The target was norbelladine 4'-O-methyltransferase, an enzyme of alkaloid biosynthesis in the daffodil Narcissus pseudonarcissus. The modelled site combined a tyrosine-rich loop, the acidic helix following it, and a stretch near the N-terminus.

Target sequence: MGASQDDYSLVHKNILHSEDLLKYILETSAYPREHEQLKGLREVTEKHEWSSALVPADEGLFLSMLLKLMNAKRTIEIGVYTGYSLLTTALALPEDGKITAIDVNKSFFEIGLPFIQKAGVEHKINFIESEALPVLDQMLQEMKEEDLYDYAFVDADKSNYANYHERLVKLVRIGGAILYDNTLWYGSVAYPEYPGLYPEDEVDRLSFRNLNTFLAADPRVEISQVSIGDGVTICRRLY

Starting design, a 64-residue minibinder: VPPKPDTVPVLRRSGRTVFRPASELVLIDEKPAPGSRYRKVRDDAGEEMLVQLTPRGRLPENLR

Folding the sequences together gives this model.
Amino acid sequence: MGASQDDYSLVHKNILHSEDLLKYILETSAYPREHEQLKGLREVTEKHEWSSALVPADEGLFLSMLLKLMNAKRTIEIGVYTGYSLLTTALALPEDGKITAIDVNKSFFEIGLPFIQKAGVEHKINFIESEALPVLDQMLQEMKEEDLYDYAFVDADKSNYANYHERLVKLVRIGGAILYDNTLWYGSVAYPEYPGLYPEDEVDRLSFRNLNTFLAADPRVEISQVSIGDGVTICRRLY
Amino acid sequence: VPPKPDTVPVLRRSGRTVFRPASELVLIDEKPAPGSRYRKVRDDAGEEMLVQLTPRGRLPENLR
């Protein structure tokens, strides 16, 4: 159940405390070379009620760069929304690349779908309209070692990230990457208490504080929390 | 030191987040600039500052 339209406005994911600096980054390094269909998808999404869920273009470039540097071919995405990060990934993968994309709400994906089709990359995407845990459990049951994924990107229901981690650490190959979006939660994670949040945002703040502590201590991965967008934690699987 | 529950996070010109009593702040913009994470407020001394929106882009629950 959504809040009233007066409660939602366009906001960009960022933790920079300078709107001029964010504008500089976006206008110099992200927007000028942004793929035409990524631009169109972003602009249509920015008009939506839930535009705050949009992955910002500078974060999108970071994801694209990481995928290319690691030569990723097979990926998982949990949480798709209108598909900005999904299209970013599809453009970054080789022609025979494959993405398993999971979201409970196909109607948002259908907003981005025309842009994905015009970009010529729909053949890389297997979209599954489902809650993610049953899909991940089925994948584990059926997975052979040669079918492990290179990379996973998680941008969904925050309180489930730890549950996703327990599956993804087995589905992503040794040396592969698992990325969690929003892990700085607009800076609120730095505080034991953070007044002014609505209950759902406070639940997510606490979930991120717990996740961040857990990931930092998980011997199965090494991590780097990157201060881009609203924080992206990269977990590299060690065993 | 933990912030008190009747405060909201504001951004100072230095870029530092501090917590100010919500009762001391009055909104002075009609709506946020598109893409902004902040709303403009003024305190009792007339100083303008920026209050941080919640993660989902809303005004803090305790600010009116």

Initially, binder Phe19 lay against target Tyr191, Tyr194 and Pro195, binder Pro55 sat by target Trp185 and Tyr186, and binder Arg56 paired with target Asp201 and Asp204. All structures and outcomes here were computed, and none was checked by experiment.

## Variant 1: E61A

Computed binding went up with E61A, and the mutation was carried forward. Glu61, in a binder loop, had made a backbone-to-backbone hydrogen bond with target Gly196 and rested against target Tyr198. Alanine kept both contacts, so neither needed the long acidic side chain, although they did not explain the gain.

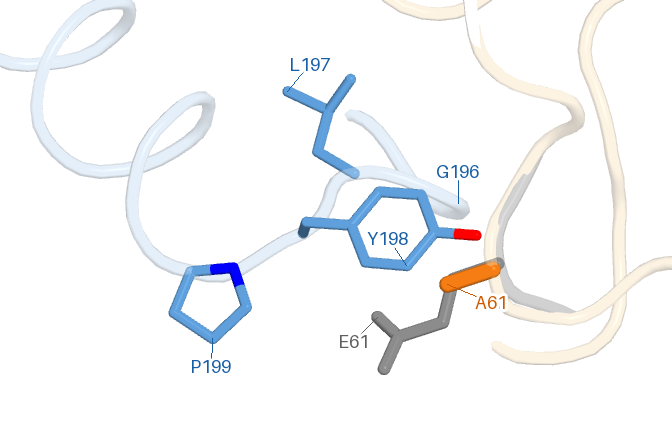
E61A beside target Gly196, Leu197, Tyr198 and Pro199, with the old side chain in gray, the new one in orange and target residues in blue. Each close-up shows one of several predicted models, with close polar atoms joined by dashes; only those that persist from model to model count as bonds in the text.

## Variant 2: T7E+P9R+R13N

T7E+P9R+R13N scored above the best design so far, and all three mutations were kept. On the binder's first strand, position 7 only grazed target Pro195 before and after. Binder Pro9 had packed against target Tyr194, whereas arginine brushed target His17, Tyr186, Gly187, Tyr191 and Tyr194. Loop position 13 had no lasting contact in either form.

The binder also shifted, bringing its Thr17 against target His17 and its Gln52 into a hydrogen bond with target Tyr194. This repositioning may have supplied the gain, but no single mutation could be credited.

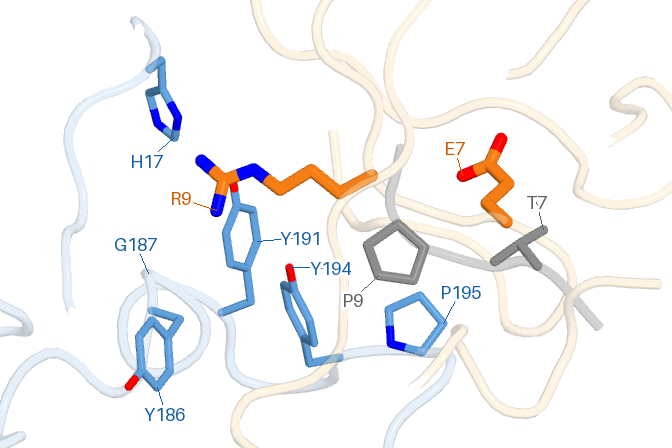
P9R and T7E with target His17, Tyr186, Gly187, Tyr191, Tyr194 and Pro195.

## Variant 3: P3L+K4M+R9F

P3L+K4M+R9F was predicted to weaken binding greatly and was dropped. In the binder's N-terminal loop, Pro3 had rested on target Tyr191 and Pro195, and Lys4 had skimmed the same proline. Binder Arg9 had made only light contacts. The variant could not be placed reliably on the target, so its contacts were unknown. Losing a rigid proline against a tyrosine ring may have mattered, as may exchanging two positive charges for hydrophobic groups.

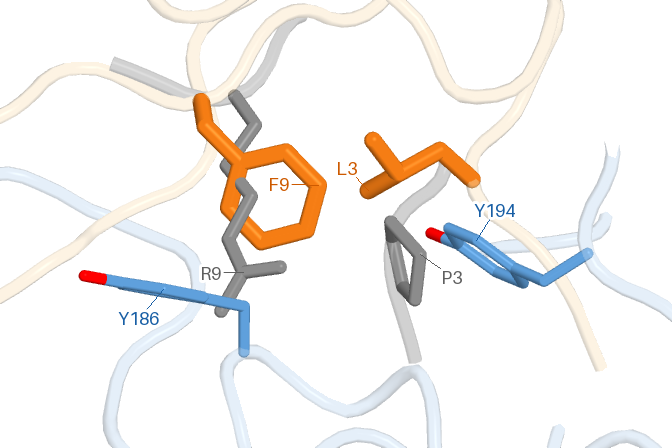
R9F and P3L near target Tyr186 and Tyr194, with the old binder laid onto the new pose.

## Variant 4: P2S+R9P+L11R

Computed binding was about unchanged by P2S+R9P+L11R, which was not adopted. Binder loop position 2 still had no steady partner, and the restored Pro9 again lay against target Tyr194. On the same strand, Arg11 kept leucine's packing against target His17 and added a hydrogen bond to its backbone.

As the pose moved, binder Ser14 and Arg16 reached target Asp6, and the serine also met target Asp7. However, binder Thr17 lost its packing on target His17, and binder Tyr38 and Gln52 lost their hydrogen bonds to target His17 and Tyr194. The gains and losses plausibly cancelled.

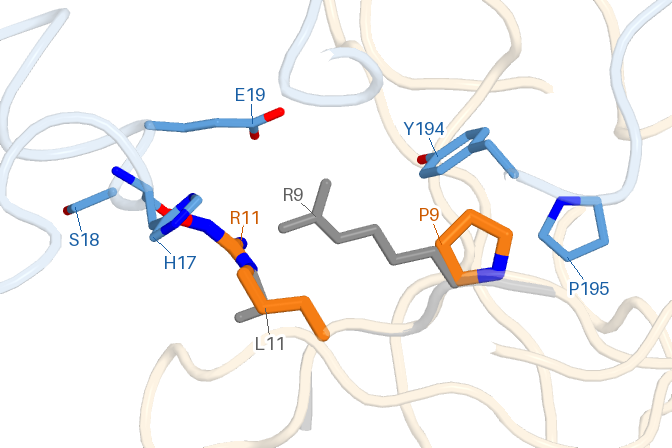
R9P and L11R near target His17, Ser18, Glu19, Tyr194 and Pro195, with the old binder superimposed on the new pose.

## Variant 5: E7Y+A33V+R58Y

E7Y+A33V+R58Y scored far below the best design so far and was discarded. Binder Glu7 had hardly touched target Pro195, and loop residue Ala33 had no regular contact, but Arg58, in another binder loop, had leaned on target Tyr198. No dependable pose emerged afterwards. Removing a positive charge near the acidic helix was a possible cause, though it was not tested alone.

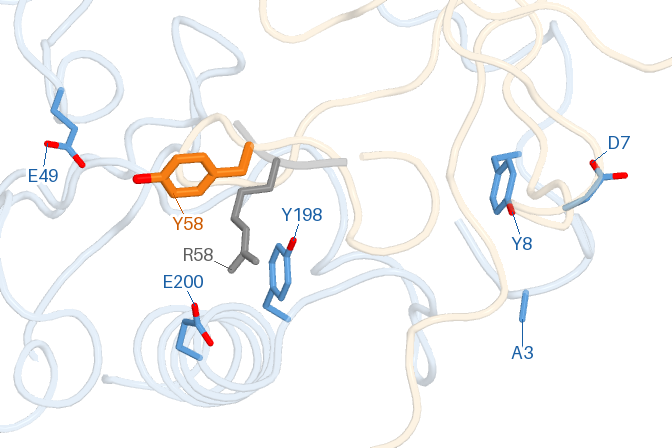
R58Y with target Ala3, Asp7, Tyr8, Glu49, Tyr198 and Glu200.

## Variant 6: G35V+P55V+P60I

With G35V+P55V+P60I, computed binding went down sharply, and these loop mutations were not kept. Binder Gly35 had formed backbone hydrogen bonds with target Leu10 and His12. Binder Pro55 had nestled among target Trp185, Tyr186, Leu197 and Asp201, while binder Pro60 had grazed target Gly196 and Tyr198. The new placement was too uncertain to interpret. Glycine permits unusual backbone angles and proline restricts them, so β-branched replacements may have reshaped both loops.

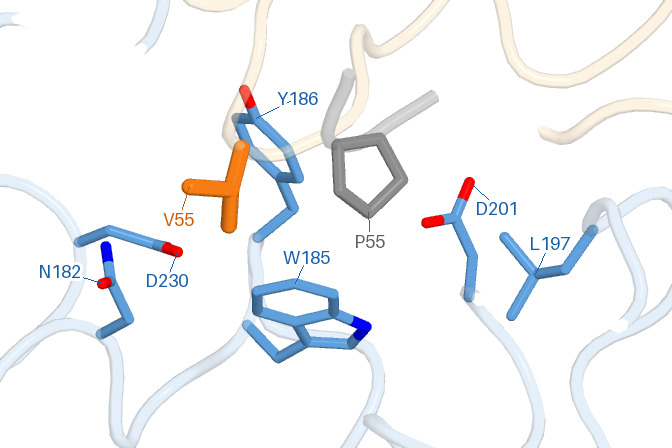
P55V among target Asn182, Trp185, Tyr186, Leu197, Asp201 and Asp230.

## Variant 7: N62P

N62P was predicted to weaken binding, so asparagine stayed. In the binder's C-terminal loop, Asn62 had lightly touched target Pro195 and Gly196, and proline packed more firmly on that glycine. The binder moved and gained polar contacts with target Gln5, Asp6 and Asp7, but its Pro3 came off target Tyr191 and its Tyr38 lost the hydrogen bond to target His17. Those losses may have outweighed the additions.

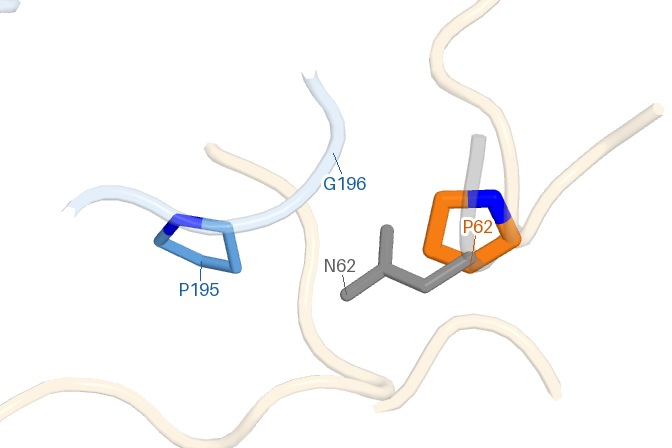
N62P beside target Pro195 and Gly196.

## Variant 8: T17L+T54R+P55L

Computed binding fell steeply with T17L+T54R+P55L, which was set aside. Thr17, on the binder's second strand, had packed against target His17, and binder loop residue Thr54 against target Tyr198. The variant had no trustworthy pose. As in variant 6, binder Pro55 was replaced, suggesting that its compact ring suited the surface at target Trp185 and Tyr186, although other mutations accompanied it both times.

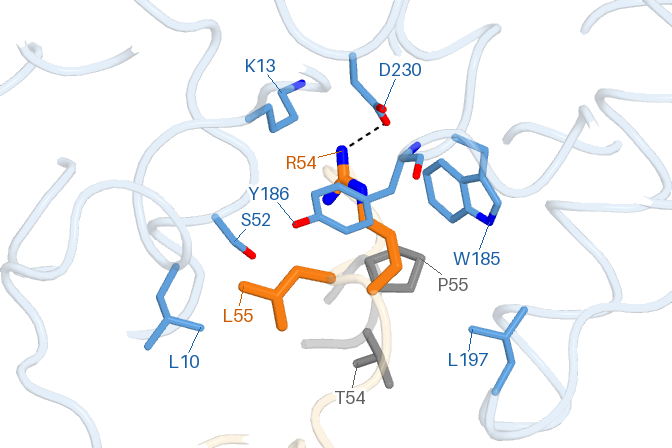
T54R and P55L with target Leu10, Lys13, Ser52, Trp185, Tyr186, Leu197 and Asp230.

## Variant 9: A61E

The reversion A61E scored about level with the best design so far, and alanine was retained. Glutamate made the same backbone hydrogen bond to target Gly196 and the same contact with target Tyr198. Elsewhere, binder Arg9 bonded to the backbone of target Tyr186, and binder Asn13 reached target Met1 and Ala3. Alanine's earlier advantage thus seemed to depend on the surrounding sequence.

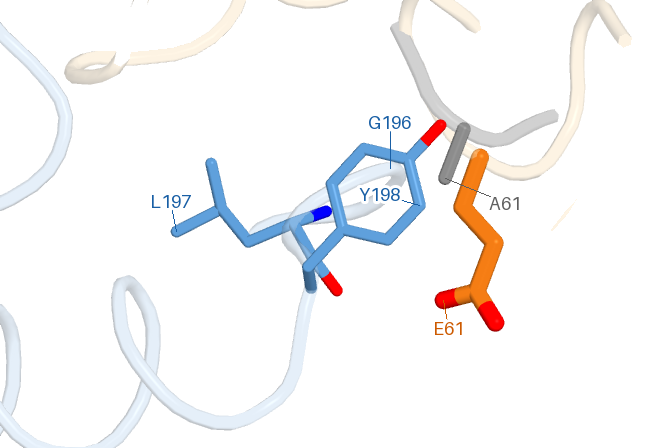
A61E beside target Gly196, Leu197 and Tyr198.

## Variant 10: L50R

L50R left computed binding much as it was and was not carried forward. Leu50, on the binder's fifth strand, had no stable target contact, whereas arginine formed a salt bridge with target Glu19. Binder Arg9 gained contacts with target Tyr186 and Tyr194, and binder Arg58 paired with target Asp7, but binder Arg56 stopped packing against target Glu200 and Asp201. That loss may have offset the new salt bridges, which often add little when exposed to water.

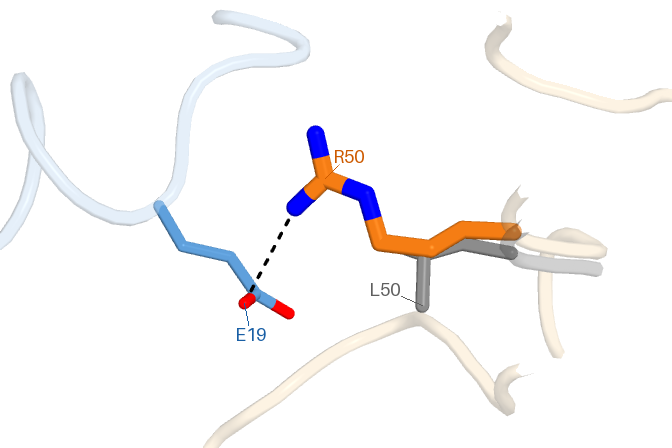
L50R and target Glu19.

## Variant 11: R56K

R56K scored below the best design so far, and arginine remained. In its binder loop, Arg56 had packed against target Glu200 and Asp201 and formed salt bridges with Asp201 and Asp204. Lysine kept only the Asp201 bridge and lay against target Tyr8 instead. Binder Pro55 also lost target Leu197, and new contacts from binder Arg9 and Arg37 did not compensate. Since the charge was unchanged, arginine's broad guanidinium group probably mattered, as it can span neighboring carboxylates more readily than lysine's amine.

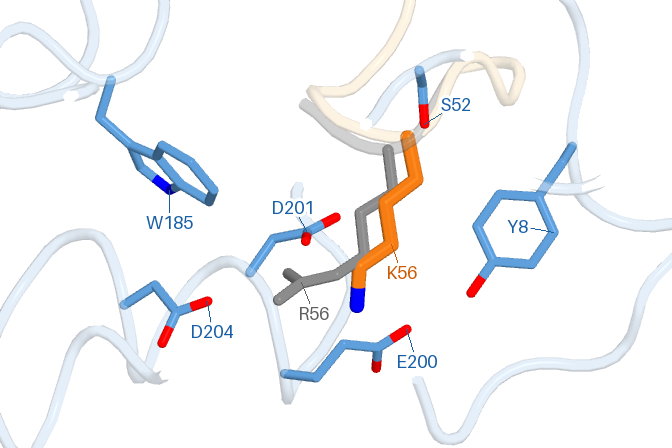
R56K with target Tyr8, Ser52, Trp185, Glu200, Asp201 and Asp204.

## Variant 12: S36I

Computed binding went down with S36I, and it was dropped. Binder loop residue Ser36 had hydrogen-bonded to target Glu19. Isoleucine, which has no hydroxyl, instead packed against target Leu10 and bonded to it through the backbone. The pose shifted, adding contacts for binder Arg9 and Pro34 but breaking the hydrogen bonds from binder Tyr38 to target His17 and from binder Gln52 to target Tyr194. The small polar serine probably helped hold the more favorable arrangement.

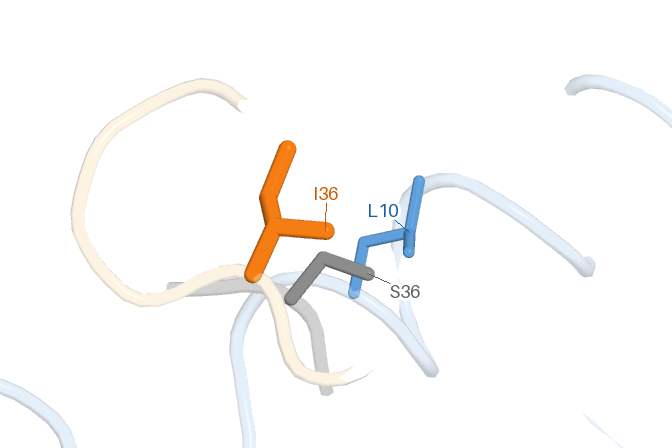
S36I beside target Leu10, with the old binder overlaid on the new pose.

## Variant 13: P34V+R37S+R58Y

P34V+R37S+R58Y was predicted to weaken binding severely and was not kept. In the binder's loops, Pro34 had brushed target Leu10, Arg37 had lain against target Val11 and Tyr186, and Arg58 against target Tyr198. The variant's position on the target was unresolved. Serine lacks arginine's reach, and R58Y had also featured in variant 5, so either arginine may have mattered, but neither change was isolated.

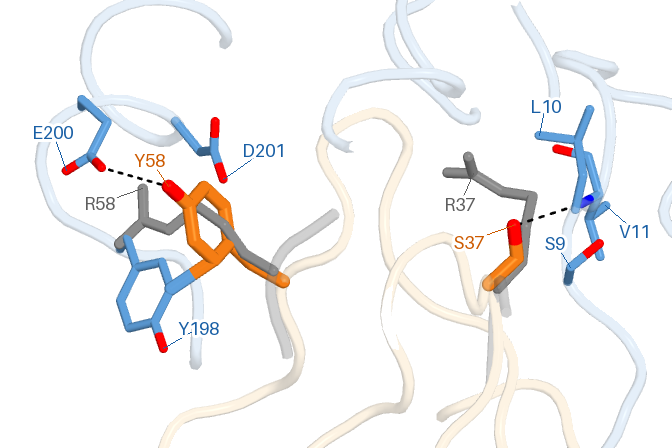
R37S and R58Y near target Ser9, Leu10, Val11, Tyr198, Glu200 and Asp201, with the old binder laid onto the new pose.

## Variant 14: P32L

P32L was predicted to strengthen binding and was kept. Neither proline nor leucine at this binder loop position touched the target consistently, so direct contacts did not explain the result. Removing proline's backbone constraint may have let the loop settle more favorably.

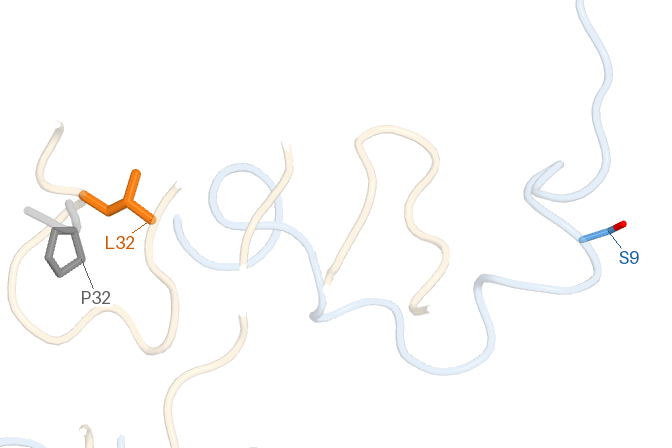
P32L with target Ser9.

## The best design and what the predictions favored

The best design overall carried T7E+P9R+R13N+P32L+E61A. It scored far above the start, and its interface was predicted with moderate confidence.

Final sequence: VPPKPDEVRVLRNSGRTVFRPASELVLIDEKLAPGSRYRKVRDDAGEEMLVQLTPRGRLPANLR

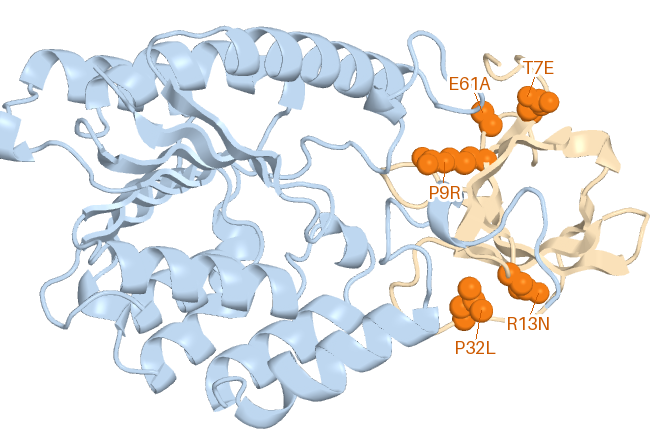
The final complex, with the target in pale blue, the binder in pale orange and side chains that differ from the start as orange spheres.

Single mutations gave the clearest lessons: the predictions favored arginine over lysine at binder position 56, facing target Glu200, Asp201 and Asp204, and a small hydrogen-bonding serine at 36, facing target Glu19. Combined mutations suggested, less firmly, keeping binder prolines at 3 and 55 against the target's aromatic loop, and arginines at 37 and 58 against target Tyr186 and Tyr198. The binder's aromatic Phe19 and Tyr38 and polar Gln52 also carried the interface but were never mutated. Binder position 61 bonded through its backbone and accepted alanine or glutamate.

The predictions disfavored replacing the contacting prolines and arginines in groups, and two of the three shifts that broke the bond from binder Tyr38 to target His17 came with weaker computed binding. Extra contacts toward the target's N-terminus brought no net benefit. They favored preserving the central contacts while varying the binder's periphery, as with leucine at position 32.